Designing a minibinder against a nucleotidyltransferase

The target is a nucleotidyltransferase with this sequence: MISFLKQFKKNLQKKYKIQKAILFGSRARGDWLLTSDIDIILVSDDFASIPFRRRMADVLQYWNEDIDIEILCYTPAEFKRKKKEIGVVRQAVKEGVVI

The binder starts from this sequence: MDEFERLYQEARRRLAGPASMEEAARVDRIMDRAEAILRREPTPERKEKYDRLIRLFARFLQRAYRIRRQEEAARRANQ

Modelled complex:
Amino acid sequence: MISFLKQFKKNLQKKYKIQKAILFGSRARGDWLLTSDIDIILVSDDFASIPFRRRMADVLQYWNEDIDIEILCYTPAEFKRKKKEIGVVRQAVKEGVVI
Amino acid sequence: MDEFERLYQEARRRLAGPASMEEAARVDRIMDRAEAILRREPTPERKEKYDRLIRLFARFLQRAYRIRRQEEAARRANQ
Repeated sequence: MISFLKQFKKNLQKKYKIQKAILFGSRARGDWLLTSDIDIILVSDDFASIPFRRRMADVLQYWNEDIDIEILCYTPAEFKRKKKEIGVVRQAVKEGVVI
Repeated sequence: MDEFERLYQEARRRLAGPASMEEAARVDRIMDRAEAILRREPTPERKEKYDRLIRLFARFLQRAYRIRRQEEAARRANQ
């Protein structure tokens, strides 16, 4: 699981300066034997010029695995704000794995 | 049914069907309209429904990209 996530990040770096990538999981965190959803947060200043919903669509083009992935794309400013709010980002910072 | 609910149900219906890049573009436009309503008149119910659409759209889009790649590969194999 981690190796293909690192490769995914590496491929994205060809187009985006990825400043932070966090793997998080809803309830199967640490259970890599399941082919359930992969949840990641990506942080990059390069997302600032792209509408929020379009960022996911752009990034998903680089995902070639048959495993479904859920991606949340934020600028550093958005990420900093979301970390303070109750929600998925705050939980991911608390329990996630930096890629 | 109010306009947000109508857009939500339409997006849900399309996302339950066969995935394609054309349908993904249609749903994306529906979601733009739903988001505008949510920003103007937010409610917890509308936010929950919109967040659900985001998750469904992501899965649909991934299927659409896989289909497009398969179609492109098939075309190259036939040349």

Every structure here, and every verdict on whether binding rises, falls or holds, is computed rather than measured.

In the binder's third helix, Y65 rests against target L60 and Q61 and hydrogen-bonds to the backbone of target A57. Does Y65H strengthen binding? No, predicted binding gets weaker. The histidine has no position that can be trusted, so any explanation is tentative, but its smaller ring may be unable to supply tyrosine's packing and reach. The starting design remains the incumbent, the best so far.

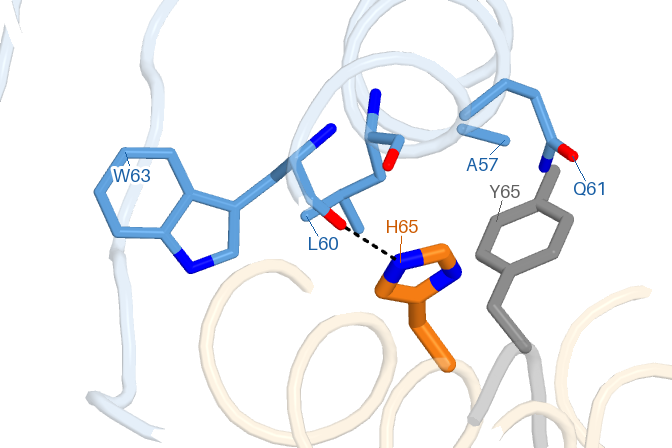
Y65H beside target A57, L60, Q61 and W63, with the old side chain gray, the new one orange and the target's residues blue. These views use one predicted model apiece and draw its polar contacts as dashes; the text goes by what most predictions agree on, which may be fewer bonds.

Binder I54, on the same helix, has no consistent contact with the target. Tell me if I54M compromises binding. It doesn't; it is predicted to strengthen it. Methionine settles against target F52 and R53, and binder F57 also meets that arginine, although binder R66 loses its salt bridge to target D68. An unbranched, flexible side chain probably reaches a surface that isoleucine cannot. This variant becomes the incumbent.

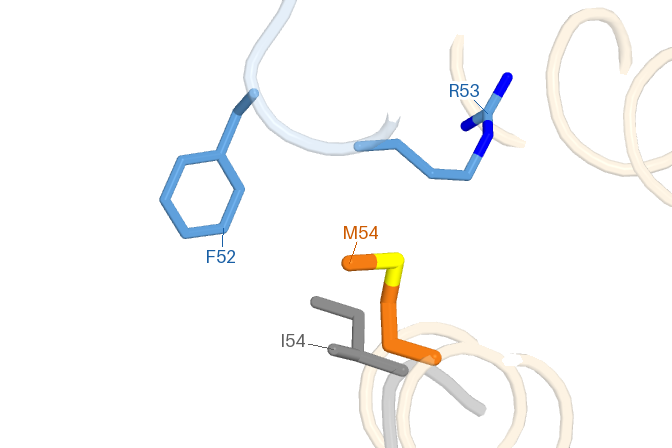
I54M with target F52 and R53.

In the binder's second helix, D32 forms a salt bridge with target R53. Hypothetically, would D32W make this a worse binder or a better one? Worse, by prediction. Tryptophan only grazes the arginine, which also loses its backbone hydrogen bond with binder D28 and its packing with binder F57. The bulky ring may disturb the way these neighbors gather around it.

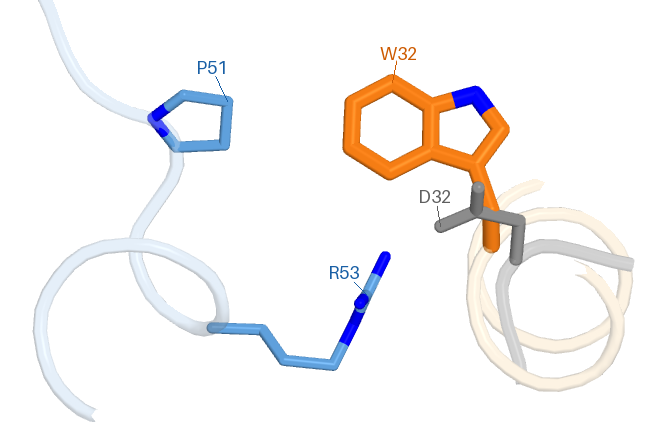
D32W with target P51 and R53.

Back on the third helix, binder A58 lies against target M56. Is predicted binding gained or reduced with A58Q? Gained. Glutamine extends the packing to target L60 and E70 and hydrogen-bonds to the backbone of target I71, while binder R66 picks up backbone bonds to target D66 and I67. I71 belongs to a strand, and an amide likely suits the exposed backbone there. The incumbent now carries I54M/A58Q.

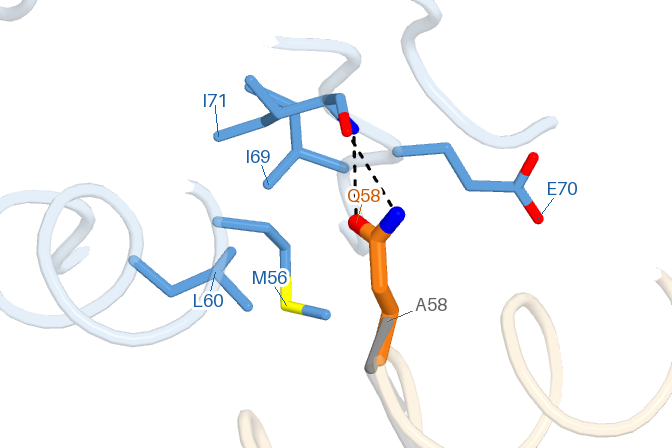
A58Q with target M56, L60, I69, E70 and I71.

Next door, binder F57 leans on target R53 and M56. In the computational model, does F57E tighten or loosen the complex? It tightens it greatly. Glutamate makes a salt bridge with target R53, while binder E35 gives up its own bridge to that residue and binder R66 lets go of target I67. A negative charge seems a better partner for the arginine here than a hydrophobic ring. The incumbent becomes I54M/F57E/A58Q.

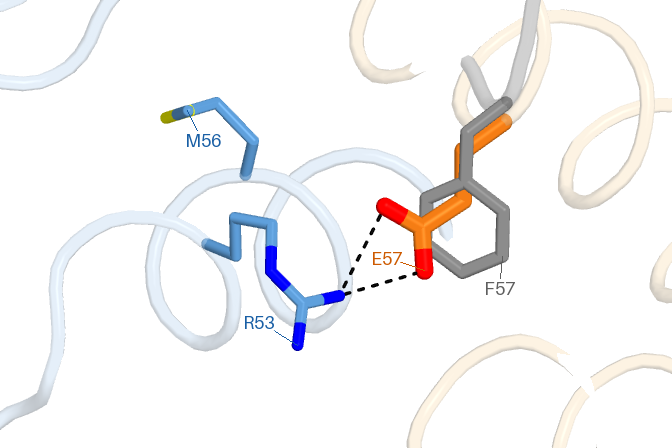
F57E with target R53 and M56.

Binder Q58 now touches target M56 and L60 and bonds to the backbone of target I71. Which direction does the predicted affinity move with Q58G? Steeply downward. Glycine hardly reaches either hydrophobic residue, and the hydrogen bond disappears. Removing the side chain probably leaves a gap, and glycine also tends to destabilize a helix.

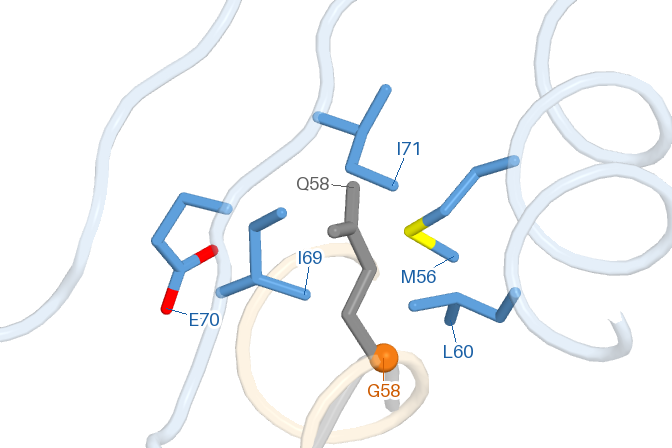
Q58G with target M56, L60, I69, E70 and I71.

One turn along, binder Q62 sits against target L60 and hydrogen-bonds to the backbone of target I69. Does Q62N strengthen binding? No, modelled binding gets much weaker. Asparagine keeps both interactions and also touches target D68, so its own contacts do not explain the drop. Elsewhere, binder M54 leaves target F52 and binder Q58 leaves target L60. Perhaps the shorter side chain holds its bond only by shifting the whole helix.

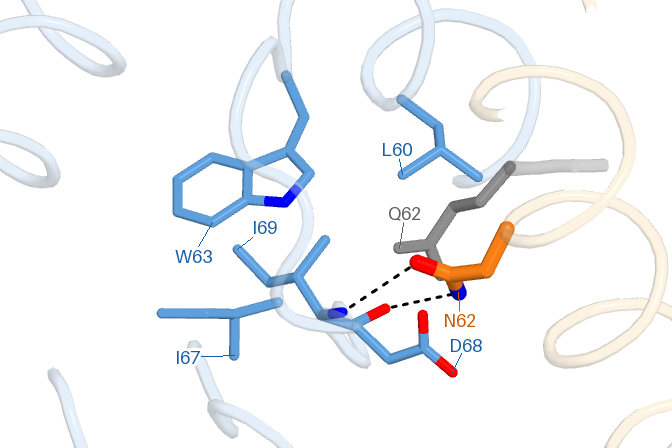
Q62N with target L60, W63, I67, D68 and I69.

Return to binder Q58, with its packing on target M56 and L60 and its bond to target I71. Tell me if Q58K compromises binding. Yes, the prediction is that binding is badly compromised. Lysine stays on target M56 and forms a salt bridge with target E70, but the L60 contact and the backbone bond are gone, and binder M54 comes off target F52. A new charge pair apparently cannot replace the amide's fit.

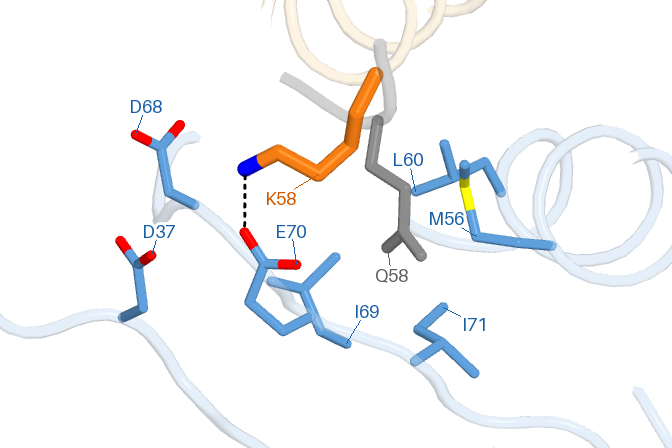
Q58K with target D37, M56, L60, D68, I69, E70 and I71.

Earlier in the third helix, binder Y50 hydrogen-bonds to target R53. Would Y50E make the binder worse or better? Far worse, in the model. Glutamate finds no lasting contact with the target, and binder D28 and M31 both lose hold of the arginine. Tyrosine may help position that residue for its other partners. An opposite charge nearby is evidently of little use if it cannot make contact.

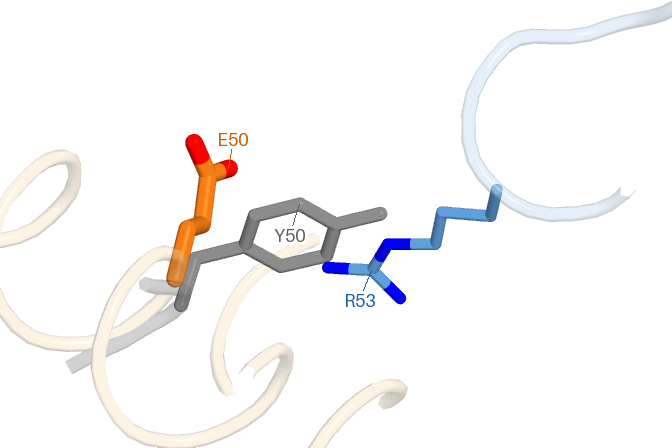
Y50E with target R53.

Consider again binder Q58, which pairs a bond to the target I71 backbone with packing on target M56 and L60. Is computed binding gained or reduced with Q58F? Reduced, though less severely than with glycine or lysine. Phenylalanine lies against target M56, L60, I69 and I71, but its ring cannot make the hydrogen bond. The extra hydrophobic contact probably repays only part of that loss.

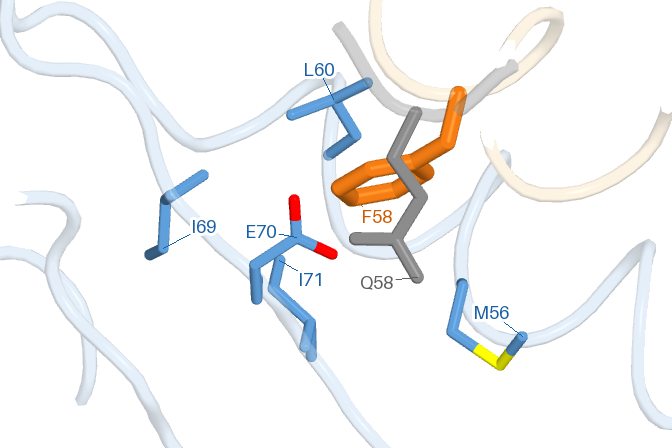
Q58F with target M56, L60, I69, E70 and I71.

Binder R55, also on the third helix, rests against target E70. Does R55K tighten or loosen the modelled complex? Neither; it is essentially unchanged. Lysine makes the same contact, which suggests that either long, positive side chain will do. The incumbent keeps its arginine.

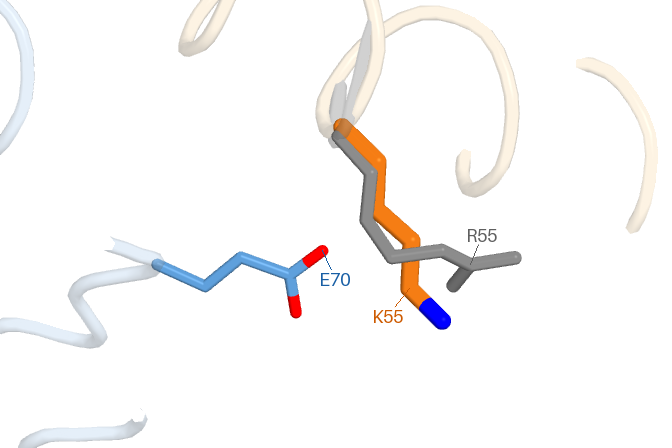
R55K with target E70.

Binder E57 holds a salt bridge with target R53. Which way does the expected affinity move with E57L? Sharply downward. Leucine lies against target R53 and M56, as phenylalanine once did, and binder E35 resumes its bridge to the arginine. With both hydrophobic residues trailing glutamate, the likely lesson is that an acid belongs at this spot, and one at binder position 35 is no substitute.

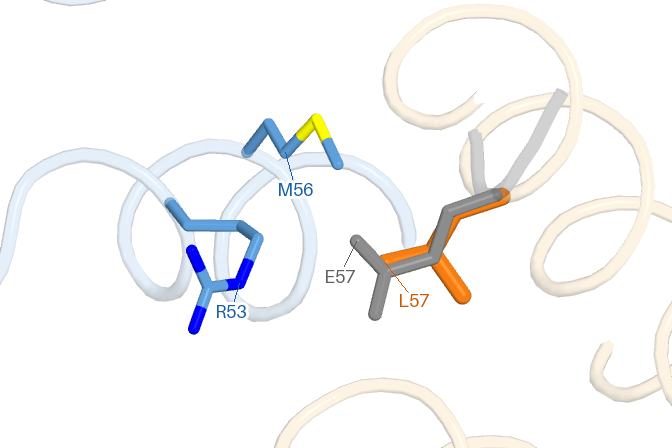
E57L with target R53 and M56.

On the second helix, binder D32 is still paired with target R53. Does D32M strengthen binding? No, predicted binding stays about the same, and the incumbent stands. Methionine scarcely touches the arginine, while binder E57 adds packing against it. This salt bridge therefore looks dispensable, at least with E57 present, and tryptophan's earlier cost may have come more from its bulk than from the missing charge.

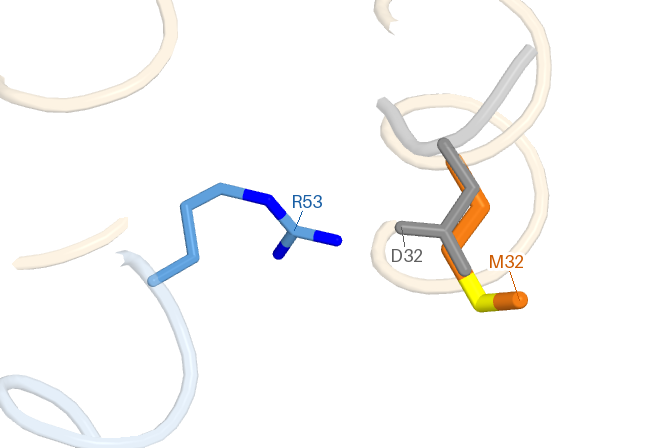
D32M with target R53.

Its neighbor, binder M31, presses against target R53. Tell me if M31Y compromises binding. Yes, severely, according to the model. Tyrosine still touches the arginine, but the backbone hydrogen bond between that residue and binder D28 is lost, as is the contact of binder R55 with target E70. A rigid ring probably fits poorly where methionine can bend into place.

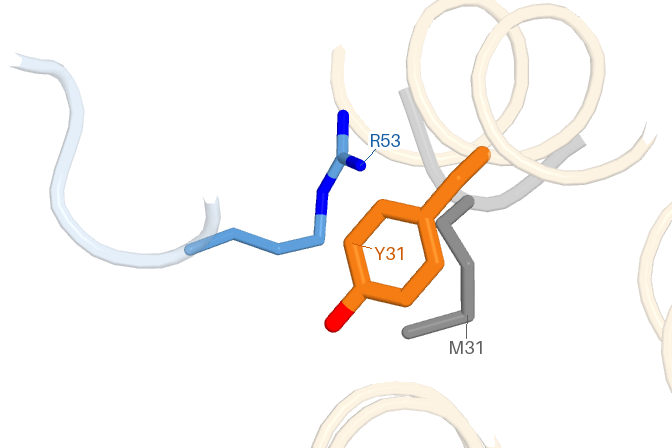
M31Y with target R53.

Back to binder Q62, which touches target L60 and bonds to the backbone of target I69. Hypothetically, is the binder worse or better with Q62F? It is predicted to be much worse. Phenylalanine abandons both partners for the target's loop residues W63, E65, D66 and I67. Binder M54 loses target F52, as it did with asparagine, and binder Q58 loses target M56. Glutamine's length and amide together seem to keep the helix seated.

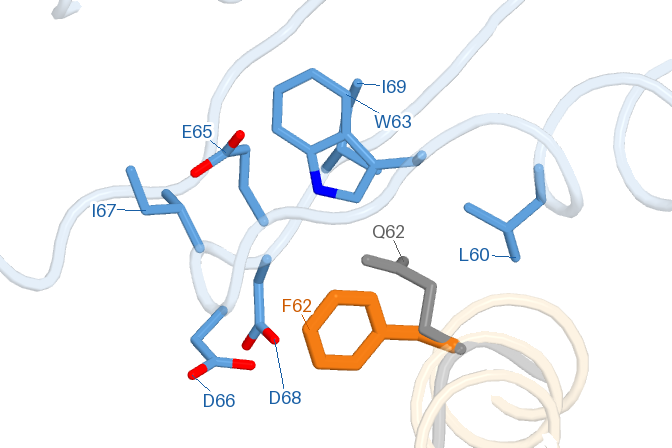
Q62F with target L60, W63, E65, D66, I67, D68 and I69.

Take binder M31 once more, in contact with target R53. Is binding gained or reduced with M31Q? Reduced, the model predicts, though less than with tyrosine. Glutamine keeps the contact, yet the backbone hydrogen bond between binder D28 and the arginine again disappears. Since glutamine is close to methionine in size, nonpolar character probably matters here as well as shape.

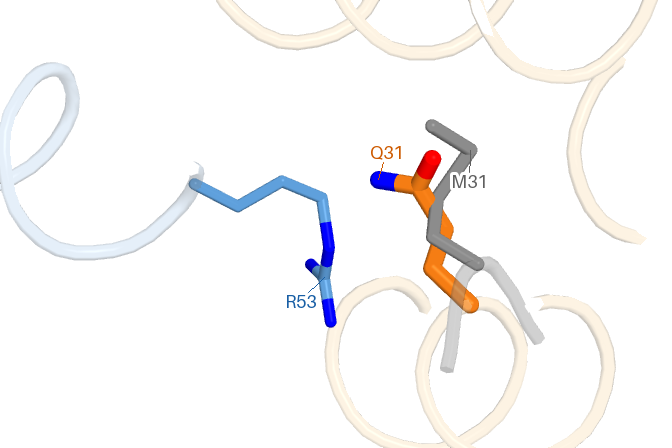
M31Q with target R53.

On the third helix, binder R59 forms a salt bridge with target D37. Does R59Q tighten or loosen the complex? Neither; the modelled complex is about as tight as before. Glutamine merely brushes target D37 and E70, so the bridge appears to contribute little, perhaps because water competes for both charges. The edit is not carried forward.

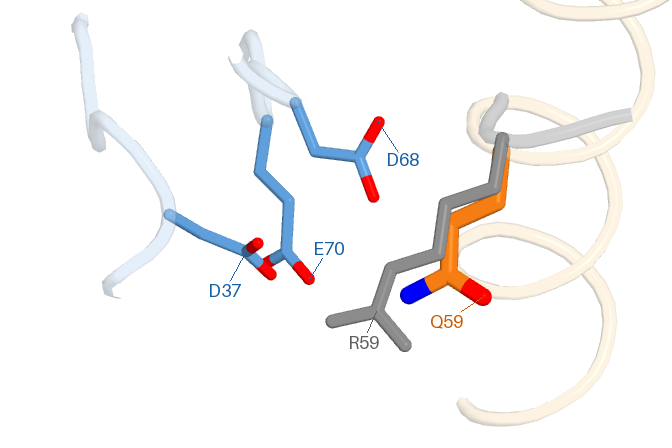
R59Q with target D37, D68 and E70.

The best design overall carries I54M/F57E/A58Q. Its predicted binding is far better than that of the starting design, and its interface is modelled with confidence.

Its sequence is: MDEFERLYQEARRRLAGPASMEEAARVDRIMDRAEAILRREPTPERKEKYDRLMRLEQRFLQRAYRIRRQEEAARRANQ

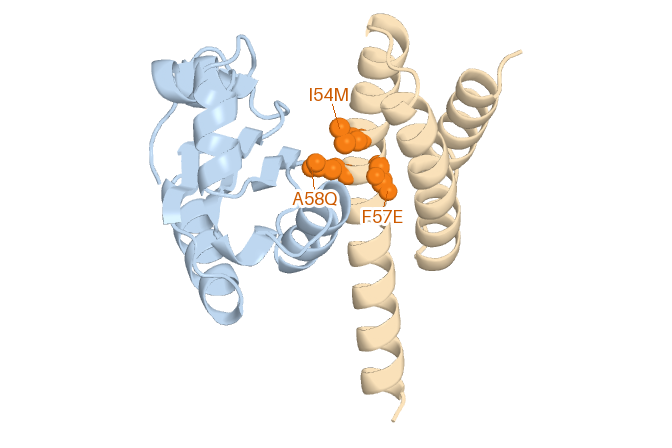
The whole final complex, with the target pale blue, the binder pale orange and the side chains that differ from the start as orange spheres.

So what does this target want from a binder? The predictions favor a close-fitting group of side chains around target R53. On the binder, that means an acid at 57, tyrosine's hydrogen bond at 50, flexible and nonpolar methionine at 31, and another methionine at 54 that also reaches target F52. Binder D28 pairs with the same arginine, though it was never edited.

They also favor glutamines at binder positions 58 and 62, which lie against the hydrophobic patch of target M56 and L60 while bonding to the strand backbone at target I71 and I69. Tyrosine is preferred to histidine at binder position 65, beside target L60 and Q61, although the structural reason is uncertain.

There is more freedom at binder positions 32, 55 and 59, where methionine, lysine and glutamine, respectively, leave predicted binding about level. The predictions argue against large rings at binder positions 31, 32, 58 and 62, hydrophobic residues at 57, glutamine at 31, glutamate at 50, glycine or lysine at 58, and a shorter amide at 62. Throughout, a salt bridge or a broader contact seems worthwhile only when it fits its position and leaves the key neighboring interactions in place.